The target was a DUF7674 domain-containing protein from Enterobacterales.

Target sequence: MDKYIDDYLTVFAQTSEYIKNEVNRCIEYWLPEPPPTILLFSLVGKALVNQLGSLSQLEKSTLFQHIETGMRSDNDELATAVATGLVESLITASDENESVWQEIESYLHVESKKHALAWKNFGQ

Starting minibinder sequence: MSSSSSLTPLEVFIAIGKNLELLKKQLEKSKKPGNKEVLEKVIKEQEKIYEEAYKAVVEDEKKKKQ

Modelled complex:
């Protein structure tokens, strides 16, 4: 796995034991092969939604700022994985729960929010 | 370009195309049957998203011409 991708995901795993365990389970399932980057990022987005009720406001603010940093990355692979894997999975995981979506929207920063809203509109 | 950069519809379309290329190369190299099945499923899902991204590119091009 790309070290830059691995370092990026570590921020989520250090913040949430649940996310850490989900990531490790995925990696273990795929061994000896690596999981696809897009799949791993989608998993993290879904796990983050599951963790919204357990994380503090500071932890959520930190993670959503980290998502915005990923959206703005000069590393094309990272920016793509954040946009097309992580952010889009936030939409999918909150699809049937408006209150969850409104919380996610309240934490999303400028670029990640623009992307999330664009993809939400495509789902219509 | 100091603090703000977002992906345009064209950049998203190209990025998903690159994702598909990498996934298909990984499928060719994959030896574990369970992993191959998941890769095939993920590729199929990404192809649907690729079509949506193409529509976004077309819509963006219409706005530029109008």
């Amino acid at each position: 796995m790309d070290k830059y991708i691995d370092d990026y995901l570590t921020v989520f795993a250090q913040t949430s034991e649940y996310i850490k365990n989900e990531v490790n389970r995925c990696i273990e399932y795929w061994l000896p092969e690596p999981p696809p980057t897009i799949l791993l990022f989608s998993l993290v987005g879904k796990a983050l939604v599951n963790q919204l009720g357990s994380l503090s406001q500071l932890e959520k603010s930190t993670l959503f700022q980290h998502i915005e940093t990923g959206m703005r990355s000069d590393n094309d692979e990272l920016a793509t994985a954040v946009a097309t894997g992580l952010v889009e999975s936030l939409i999918t995981a909150s699809d049937e729960n408006e209150s969850v979506w409104q919380e996610i929207e309240s934490y999303l920063h400028v670029e990640s929010k623009k992307h999330a809203l664009a993809w939400k509109n495509f789902g219509q | 370009m100091s603090s703000s950069s977002s992906l345009t519809p064209l950049e998203v379309f190209i990025a998903i195309g690159k994702n598909l290329e990498l996934l298909k190369k990984q499928l060719e190299k994959s030896k574990k049957p369970g992993n191959k099945e998941v890769l095939e499923k993920v590729i199929k899902e990404q192809e649907k998203i690729y079509e949506e991204a193409y529509k976004a590119v077309v819509e963006d091009e219409k706005k530029k011409k109008q």

All structures were computer models, and every effect on binding was predicted from them rather than measured.

The first design applied Ala15Asn/Lys31Arg/Lys32Pro to the starting binder, which served as the initial template. Ala15 grazed target Thr80. Both loop lysines hydrogen-bonded through their backbones to target Glu33, and Lys32 also bonded to the backbone of target Tyr29 and Leu31. Predicted binding was severely impaired, and no reliable pose emerged. Proline lacks a backbone NH and may have disrupted the loop, although its effect was not isolated.

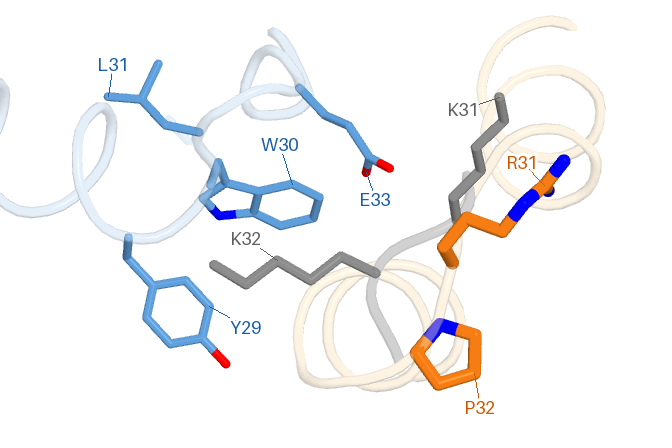
Lys32Pro and Lys31Arg, overlaid on the earlier pose near target Tyr29, Trp30, Leu31 and Glu33, with old side chains gray, new ones orange and target residues blue. Throughout, dashed lines are the polar contacts of just the one model drawn; the description keeps to bonds found in a majority of the models.

Gln26Glu/Val38Glu/Ile49Glu altered both binder helices. Gln26 had bonded to the backbone of target Pro34, Val38 had rested on target Tyr29 and Trp30, and Ile49 on target Trp119. In the model, this variant looked like a worse binder than the template. Glu38 and Glu49 retained the aromatic contacts, but Glu26 lost its hydrogen bond and Glu49 lay near target Glu88. The missing bond and charge repulsion probably both contributed.

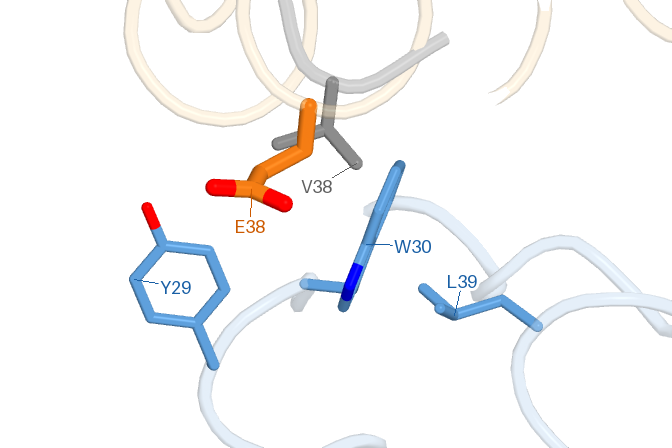
Val38Glu beside target Tyr29, Trp30 and Leu39.

Ser3Glu/Asn35Met replaced a serine with no stable contact and a second-helix asparagine that lay against target Trp30, bonding to its backbone and to target Glu33. The computed interaction suffered greatly, and the binder could not be placed with confidence. Methionine cannot reproduce the side-chain hydrogen bonds of asparagine, making position 35 the likelier cause.

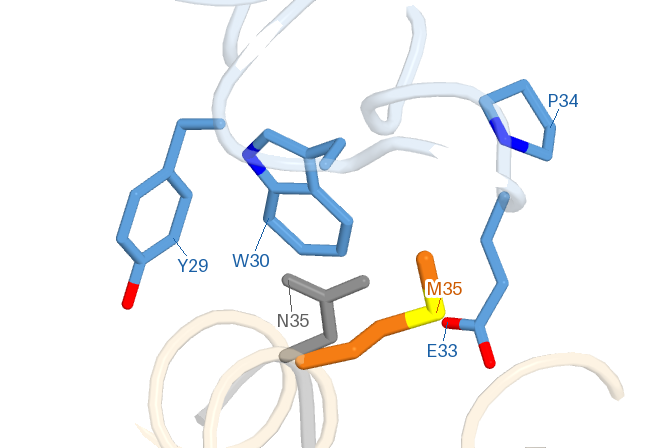
Asn35Met, overlaid on the earlier pose, with target Tyr29, Trp30, Glu33 and Pro34.

In Leu23Met/Ser30Glu, the original leucine had contacted target Pro36 and Ile38, and the serine had hydrogen-bonded to target Glu33. Relative to the template, the design was predicted to bind far worse. Its pose was uncertain, but exchanging a hydrogen-bond partner of target Glu33 for another acid plausibly introduced repulsion.

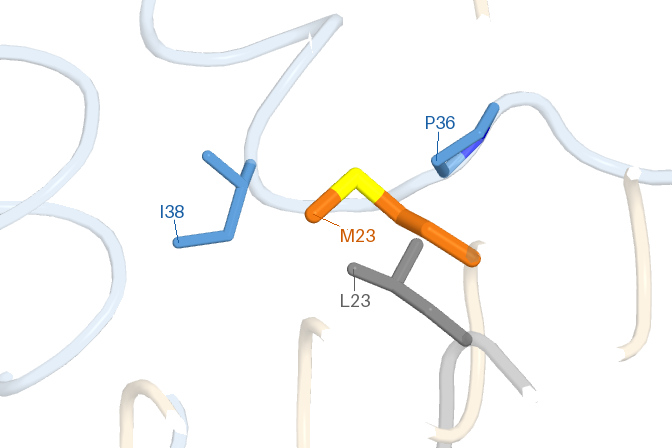
Leu23Met with target Pro36 and Ile38.

Lys32Asp/Leu39Gln/Glu52Asp changed the lysine bonded to target Tyr29, Leu31 and Glu33, a leucine lying on target Trp30, and a glutamate at the edge of target Phe122. After these substitutions, the expected affinity was much lower. No dependable pose was obtained. Added negative charge near target Glu33 and reduced hydrophobic cover for target Trp30 were both possible causes.

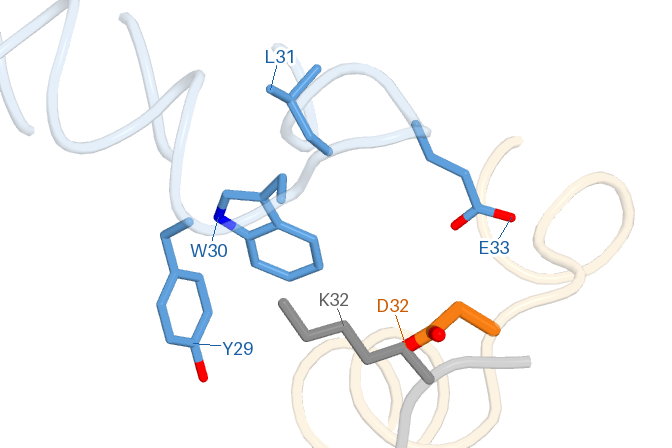
Lys32Asp with target Tyr29, Trp30, Leu31 and Glu33.

Ser6Ala/Asn19Ala/Lys31Arg came next. Ser6 had only brushed target Glu111 and Lys114, Asn19 had hydrogen-bonded to target Thr84, and the Lys31 backbone to target Glu33. Predicted binding improved, and this design became the template. Ala6 settled against target Leu117 and Ala118, Ala19 lay on target Thr84, and Arg31 kept the backbone bond. Binder Leu7 gained contact with target Ala118, and binder Leu22 with target Ile38 and Glu77, while binder Leu23 and Ala56 lost their packing. The small nonpolar side chains may have let the N-terminal loop and first helix seat more favorably.

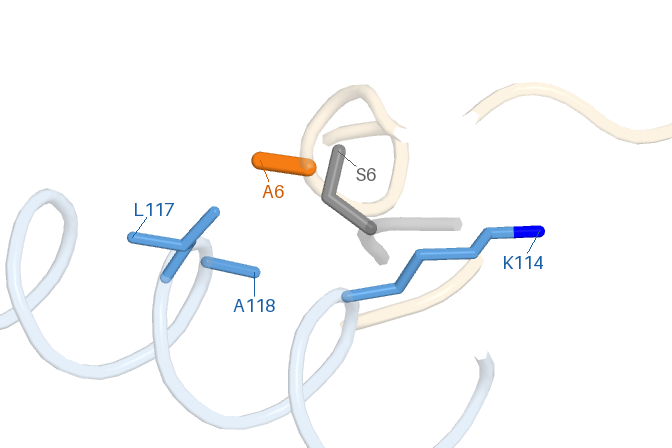
Ser6Ala near target Lys114, Leu117 and Ala118, with the old binder overlaid on the new pose.

Leu23Lys/Arg31Trp/Glu52Thr was built on this template, where Leu23 skimmed target Pro36 and Ile38, the Arg31 backbone bonded to target Glu33, and Glu52 leaned on target Phe122. The modelled variant looked like a far worse binder. Lys23 contacted target Ile38, Trp31 covered target Pro32 and Glu33 with its backbone bond intact, and Thr52 stayed on target Phe122. However, binder Gln26 switched its bond from target Pro34 to Thr37, and binder Lys32 lost its bond to target Tyr29. These disturbances, together with a charge on a hydrophobic patch, may have outweighed the added packing.

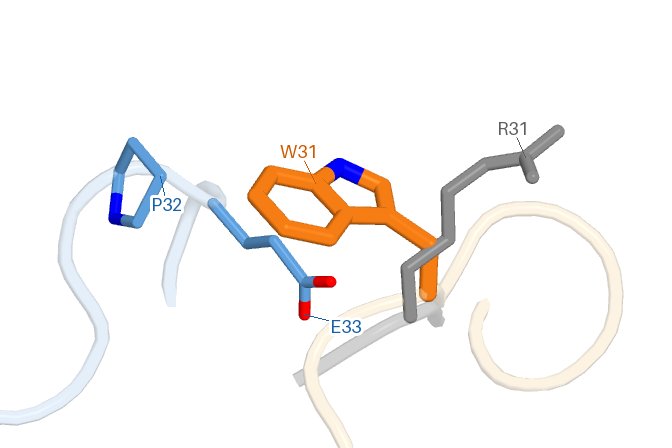
Arg31Trp with target Pro32 and Glu33.

Ile16Thr/Lys18Glu/Ala19Glu changed first-helix residues that had, respectively, contacted target Trp119, formed a salt bridge with target Asp76 and rested on target Thr84. The predicted interaction suffered heavily. The pose shifted, leaving Thr16 only marginally near target Thr84, Glu18 without a stable partner and Glu19 against target Ile38. Binder Ala6 moved from target Leu117 and Ala118 to Glu111. Charge reversal beside target Asp76 and a larger, charged residue at position 19 probably helped displace the helix.

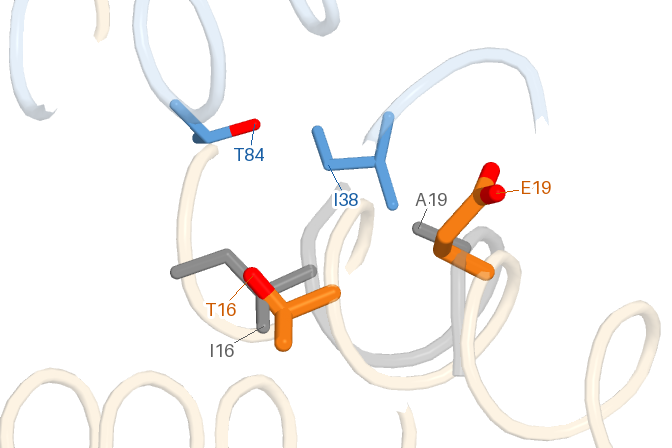
Ala19Glu and Ile16Thr near target Ile38 and Thr84, with the old binder overlaid on the new pose.

Ile16Lys/Val38Ile involved two tryptophan contacts, Ile16 with target Trp119 and Val38 with target Trp30. Relative to the template, the design was predicted to bind better, and both substitutions were carried forward. Lys16 remained on target Trp119 and added a salt bridge to target Glu88, a dual role suited to its long aliphatic chain and charged tip. Binder Ile38, one carbon larger than valine, reached target Tyr29 as well as Trp30. Either gain could have accounted for the result.

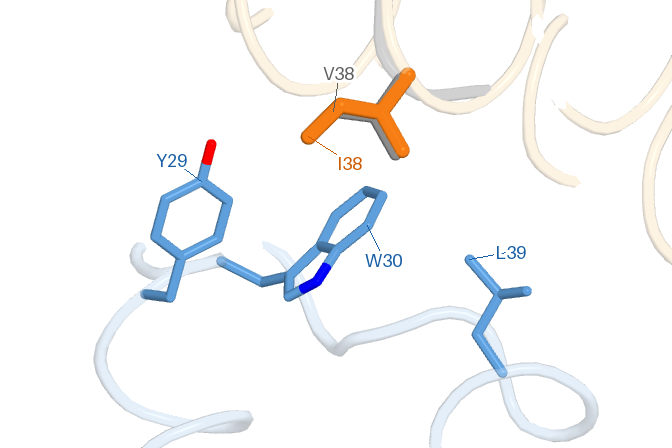
Val38Ile beside target Tyr29, Trp30 and Leu39.

In Val12Phe/Leu22Met/Leu23Phe, the original Leu22 had sat against target Ile38, Glu77 and Thr80. Val12 had scarcely reached target Ala118 and Phe122, and Leu23 was similarly loose at target Pro36 and Ile38. After these substitutions, the computed affinity was higher, and the design became the template. Phe12 engaged target His115, Ala118, Trp119 and Phe122, while Phe23 engaged target Pro36, Ile38 and Leu39. Met22 kept the partners of leucine, and binder Lys16 came off target Trp119. The two rings probably filled hydrophobic space that the smaller side chains had left open.

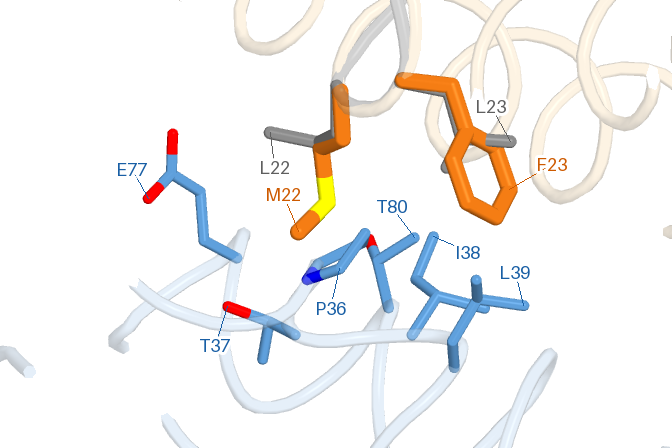
Leu22Met and Leu23Phe with target Pro36, Ile38, Leu39, Glu77 and Thr80.

Phe12Met/Lys16Asn replaced the ring lying against the target helix around Trp119 and the lysine paired with target Glu88. Following these substitutions, the target was expected to be bound less well than by the template. Met12 held target Ala118 and Trp119 but not His115 or Phe122, and Asn16 made only glancing contact with target Glu88 and Trp119. Reduced packing and the lost salt bridge were both likely costs.

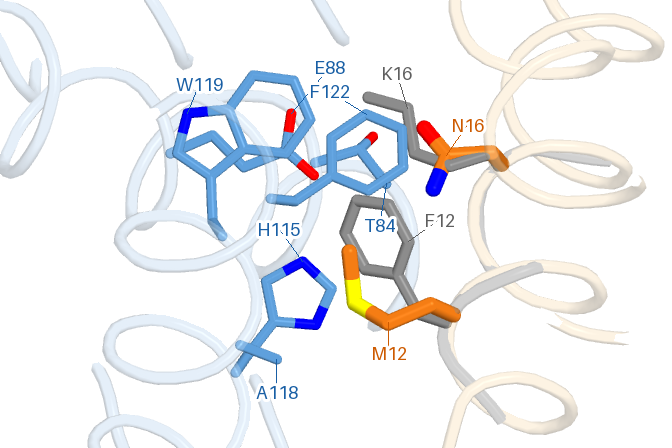
Phe12Met and Lys16Asn with target Glu88, His115, Ala118, Trp119 and Phe122.

The next design was Leu7Lys/Arg31Lys/Ala53Leu. Leu7 had contacted target Lys114, His115 and Ala118, sharing a main-chain hydrogen bond with the first. The Arg31 backbone had bonded to target Glu33, and Ala53 had hardly reached target Phe122. Predicted binding was essentially preserved, and the template was kept. Lys7 traded contact with target Ala118 for a hydrogen bond to target His115, Leu53 reached target Phe122, and Lys31 retained the backbone bond. The main-chain bonds at positions 7 and 31 survived, which may explain the tolerance.

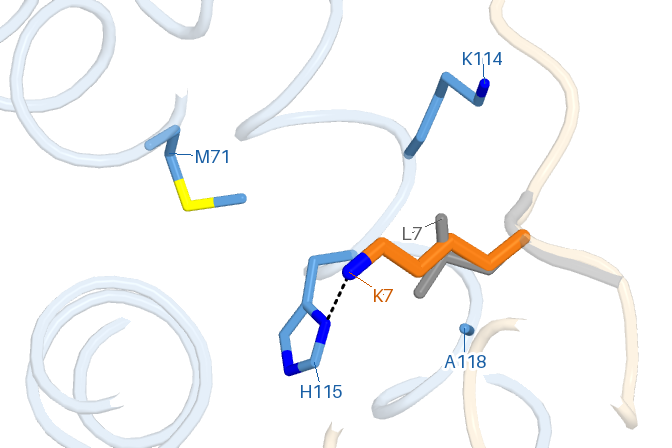
Leu7Lys with target Met71, Lys114, His115 and Ala118.

Ser4Met/Phe12Asp/Glu52Gln altered a serine that grazed target Leu117, the phenylalanine set among target His115, Ala118, Trp119 and Phe122, and a glutamate on target Phe122. The modelled variant looked like a worse binder than the template. Met4 gained target Val110 and Lys113, and Gln52 stayed on target Phe122, but Asp12 retained only a faint contact with that ring. A short, charged side chain appeared poorly suited to this largely aromatic surface.

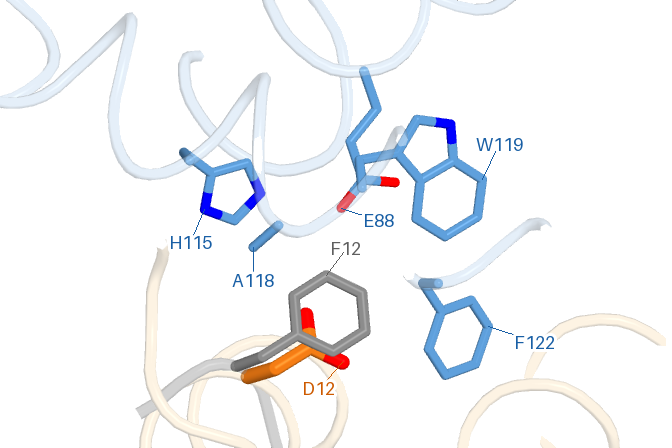
Phe12Asp with target Glu88, His115, Ala118, Trp119 and Phe122.

In Ser4Pro/Lys32Ser/Lys36Arg, Ser4 had been marginal at target Leu117, Lys32 had bonded to target Leu31 and Glu33, and Lys36 had lacked a stable partner. The computed interaction was largely unaffected, so the template stood. Pro4 contacted target Val110, Lys113 and Lys114, Arg36 remained free, and Ser32 kept only its backbone bond to target Glu33. The bond to target Leu31 was apparently dispensable, unless the proline contacts compensated for it.

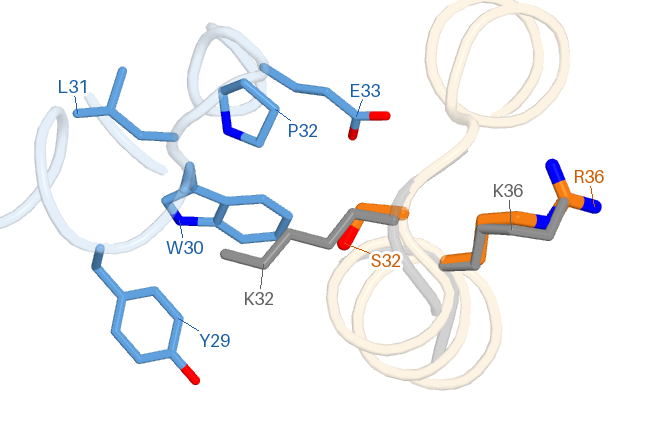
Lys32Ser and Lys36Arg with target Tyr29 through Glu33.

Phe12Ala/Ala19Glu/Asn35Leu changed the ring beside target Trp119, the alanine on target Thr84, and the asparagine bonded to target Trp30 and Glu33. Relative to the template, the design was predicted to bind far worse, and it yielded no trustworthy pose. Lost aromatic packing, a bulkier charged residue at position 19 and lost hydrogen bonds could each have contributed.

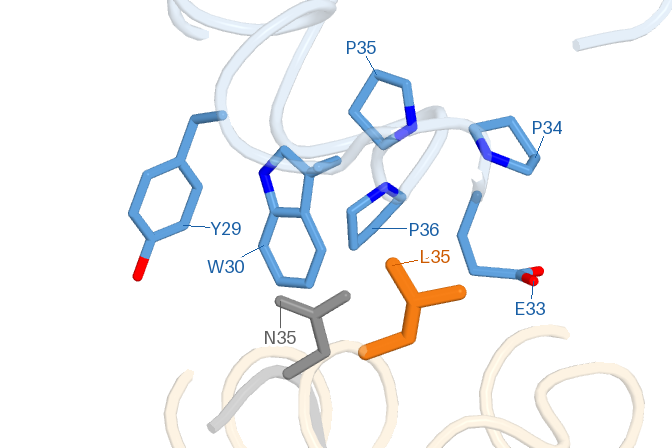
Asn35Leu with target Tyr29, Trp30 and Glu33 through Pro36.

Ser5Leu/Gln26Ile/Ser30Asn followed. Ser5 had brushed target Lys114 and Leu117, Gln26 had bonded to the backbone of target Pro34 while lying on target Pro36, and Ser30 had bonded to target Glu33. After these substitutions, the predicted affinity was lower. Leu5 stayed peripheral, Ile26 kept only the contact with target Pro36, and Asn30 scarcely met target Glu33. Loss of hydrogen bonding to this target loop was the likely reason.

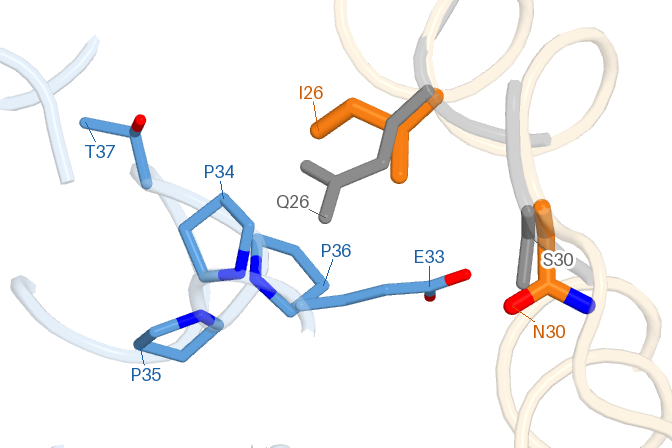
Gln26Ile and Ser30Asn with target Glu33 through Thr37.

Ser5Arg/Ala6Thr/Lys32Asn replaced the same peripheral serine, the alanine on target Leu117 and Ala118, and the lysine bonded to target Leu31 and Glu33. The target was expected to be bound about as well as by the template, which was retained. Thr6 preserved the packing, and Asn32 the backbone bond to target Glu33. Arg5 approached the like charge of target Lys114, binder Leu7 lost its main-chain bond to that residue, and binder Met22 gained target Thr37. These changes were presumably minor or offsetting.

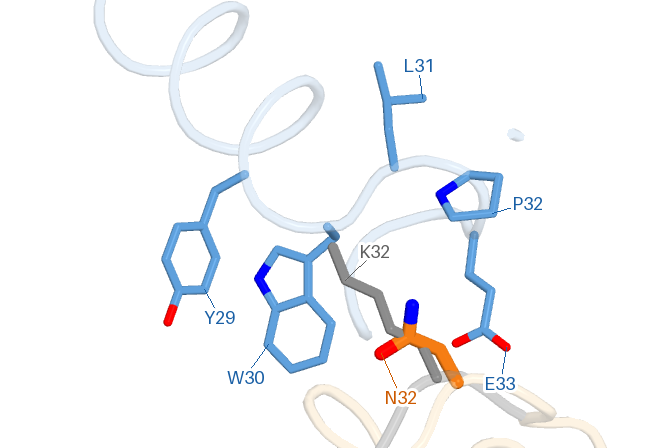
Lys32Asn with target Tyr29 through Glu33.

In Ala6Ile/Phe12Ile/Leu39Glu, Ala6 had contacted target Leu117 and Ala118, Phe12 the cluster around target Trp119, and binder Leu39 target Trp30 and Pro36. Predicted binding was severely impaired. Ile6 made no stable contact, Ile12 kept only target Ala118 and Phe122, and Glu39 only target Trp30. Binder Leu7 and Ser30 lost their hydrogen bonds, and binder Ile49 left target Phe122. Poorer fit at several sites seemed to have loosened both ends of the interface.

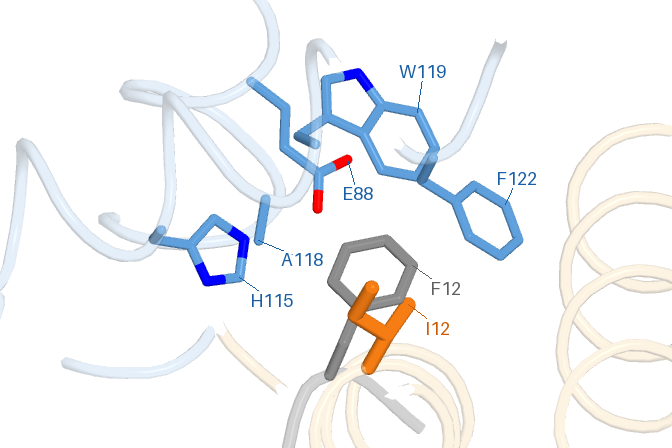
Phe12Ile with target Glu88, His115, Ala118, Trp119 and Phe122.

The best design overall combined Ser6Ala/Val12Phe/Ile16Lys/Asn19Ala/Leu22Met/Leu23Phe/Lys31Arg/Val38Ile. It was predicted to bind far better than the starting binder, and its interface was modelled with confidence.

Final sequence: MSSSSALTPLEFFIAKGKALEMFKKQLEKSRKPGNKEILEKVIKEQEKIYEEAYKAVVEDEKKKKQ

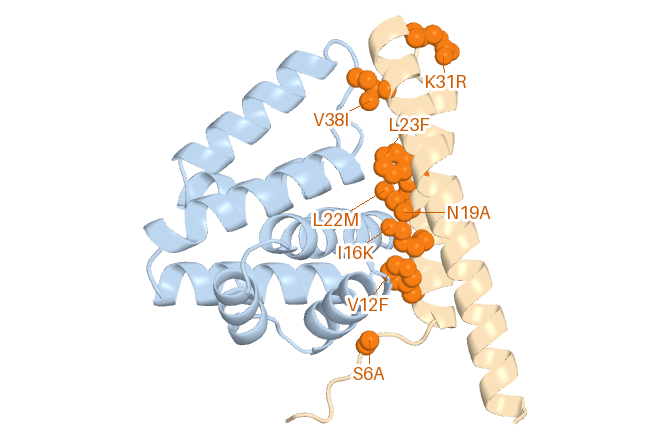
The final complex, with the target pale blue, the binder pale orange and side chains that differ from the start as orange spheres.

Taken together, the predictions favored hydrophobic coverage of two target surfaces, although substitutions were always made in groups and individual roles remained inferences. On the target helix spanning Lys114 to Phe122, binder Phe12 was central, supported by a small residue at position 6 and by Leu7 and Ile49. Every design that replaced Phe12 was predicted to bind worse. Around target Tyr29, Trp30, Pro36 and Ile38, the models favored phenylalanine at binder position 23 and nonpolar side chains at 22, 38 and 39. Between these surfaces, they favored binder Lys16 and Lys18 opposite target Glu88 and Asp76, with alanine at position 19 against target Thr84.

The target segment from Trp30 to Pro34 was best served by hydrogen bonds from binder Gln26, Ser30 and Asn35 and from the backbone at positions 31 and 32. Position 31 accepted lysine or arginine, and position 32 lysine, serine or asparagine, whereas designs with proline or aspartate at 32 fared badly. Extra contacts from positions 4 and 53 brought no evident gain. The predictions argued against nonpolar replacements at binder positions 26 and 35, and against acidic residues facing either the hydrophobic patches or target Glu33, Asp76 and Glu88.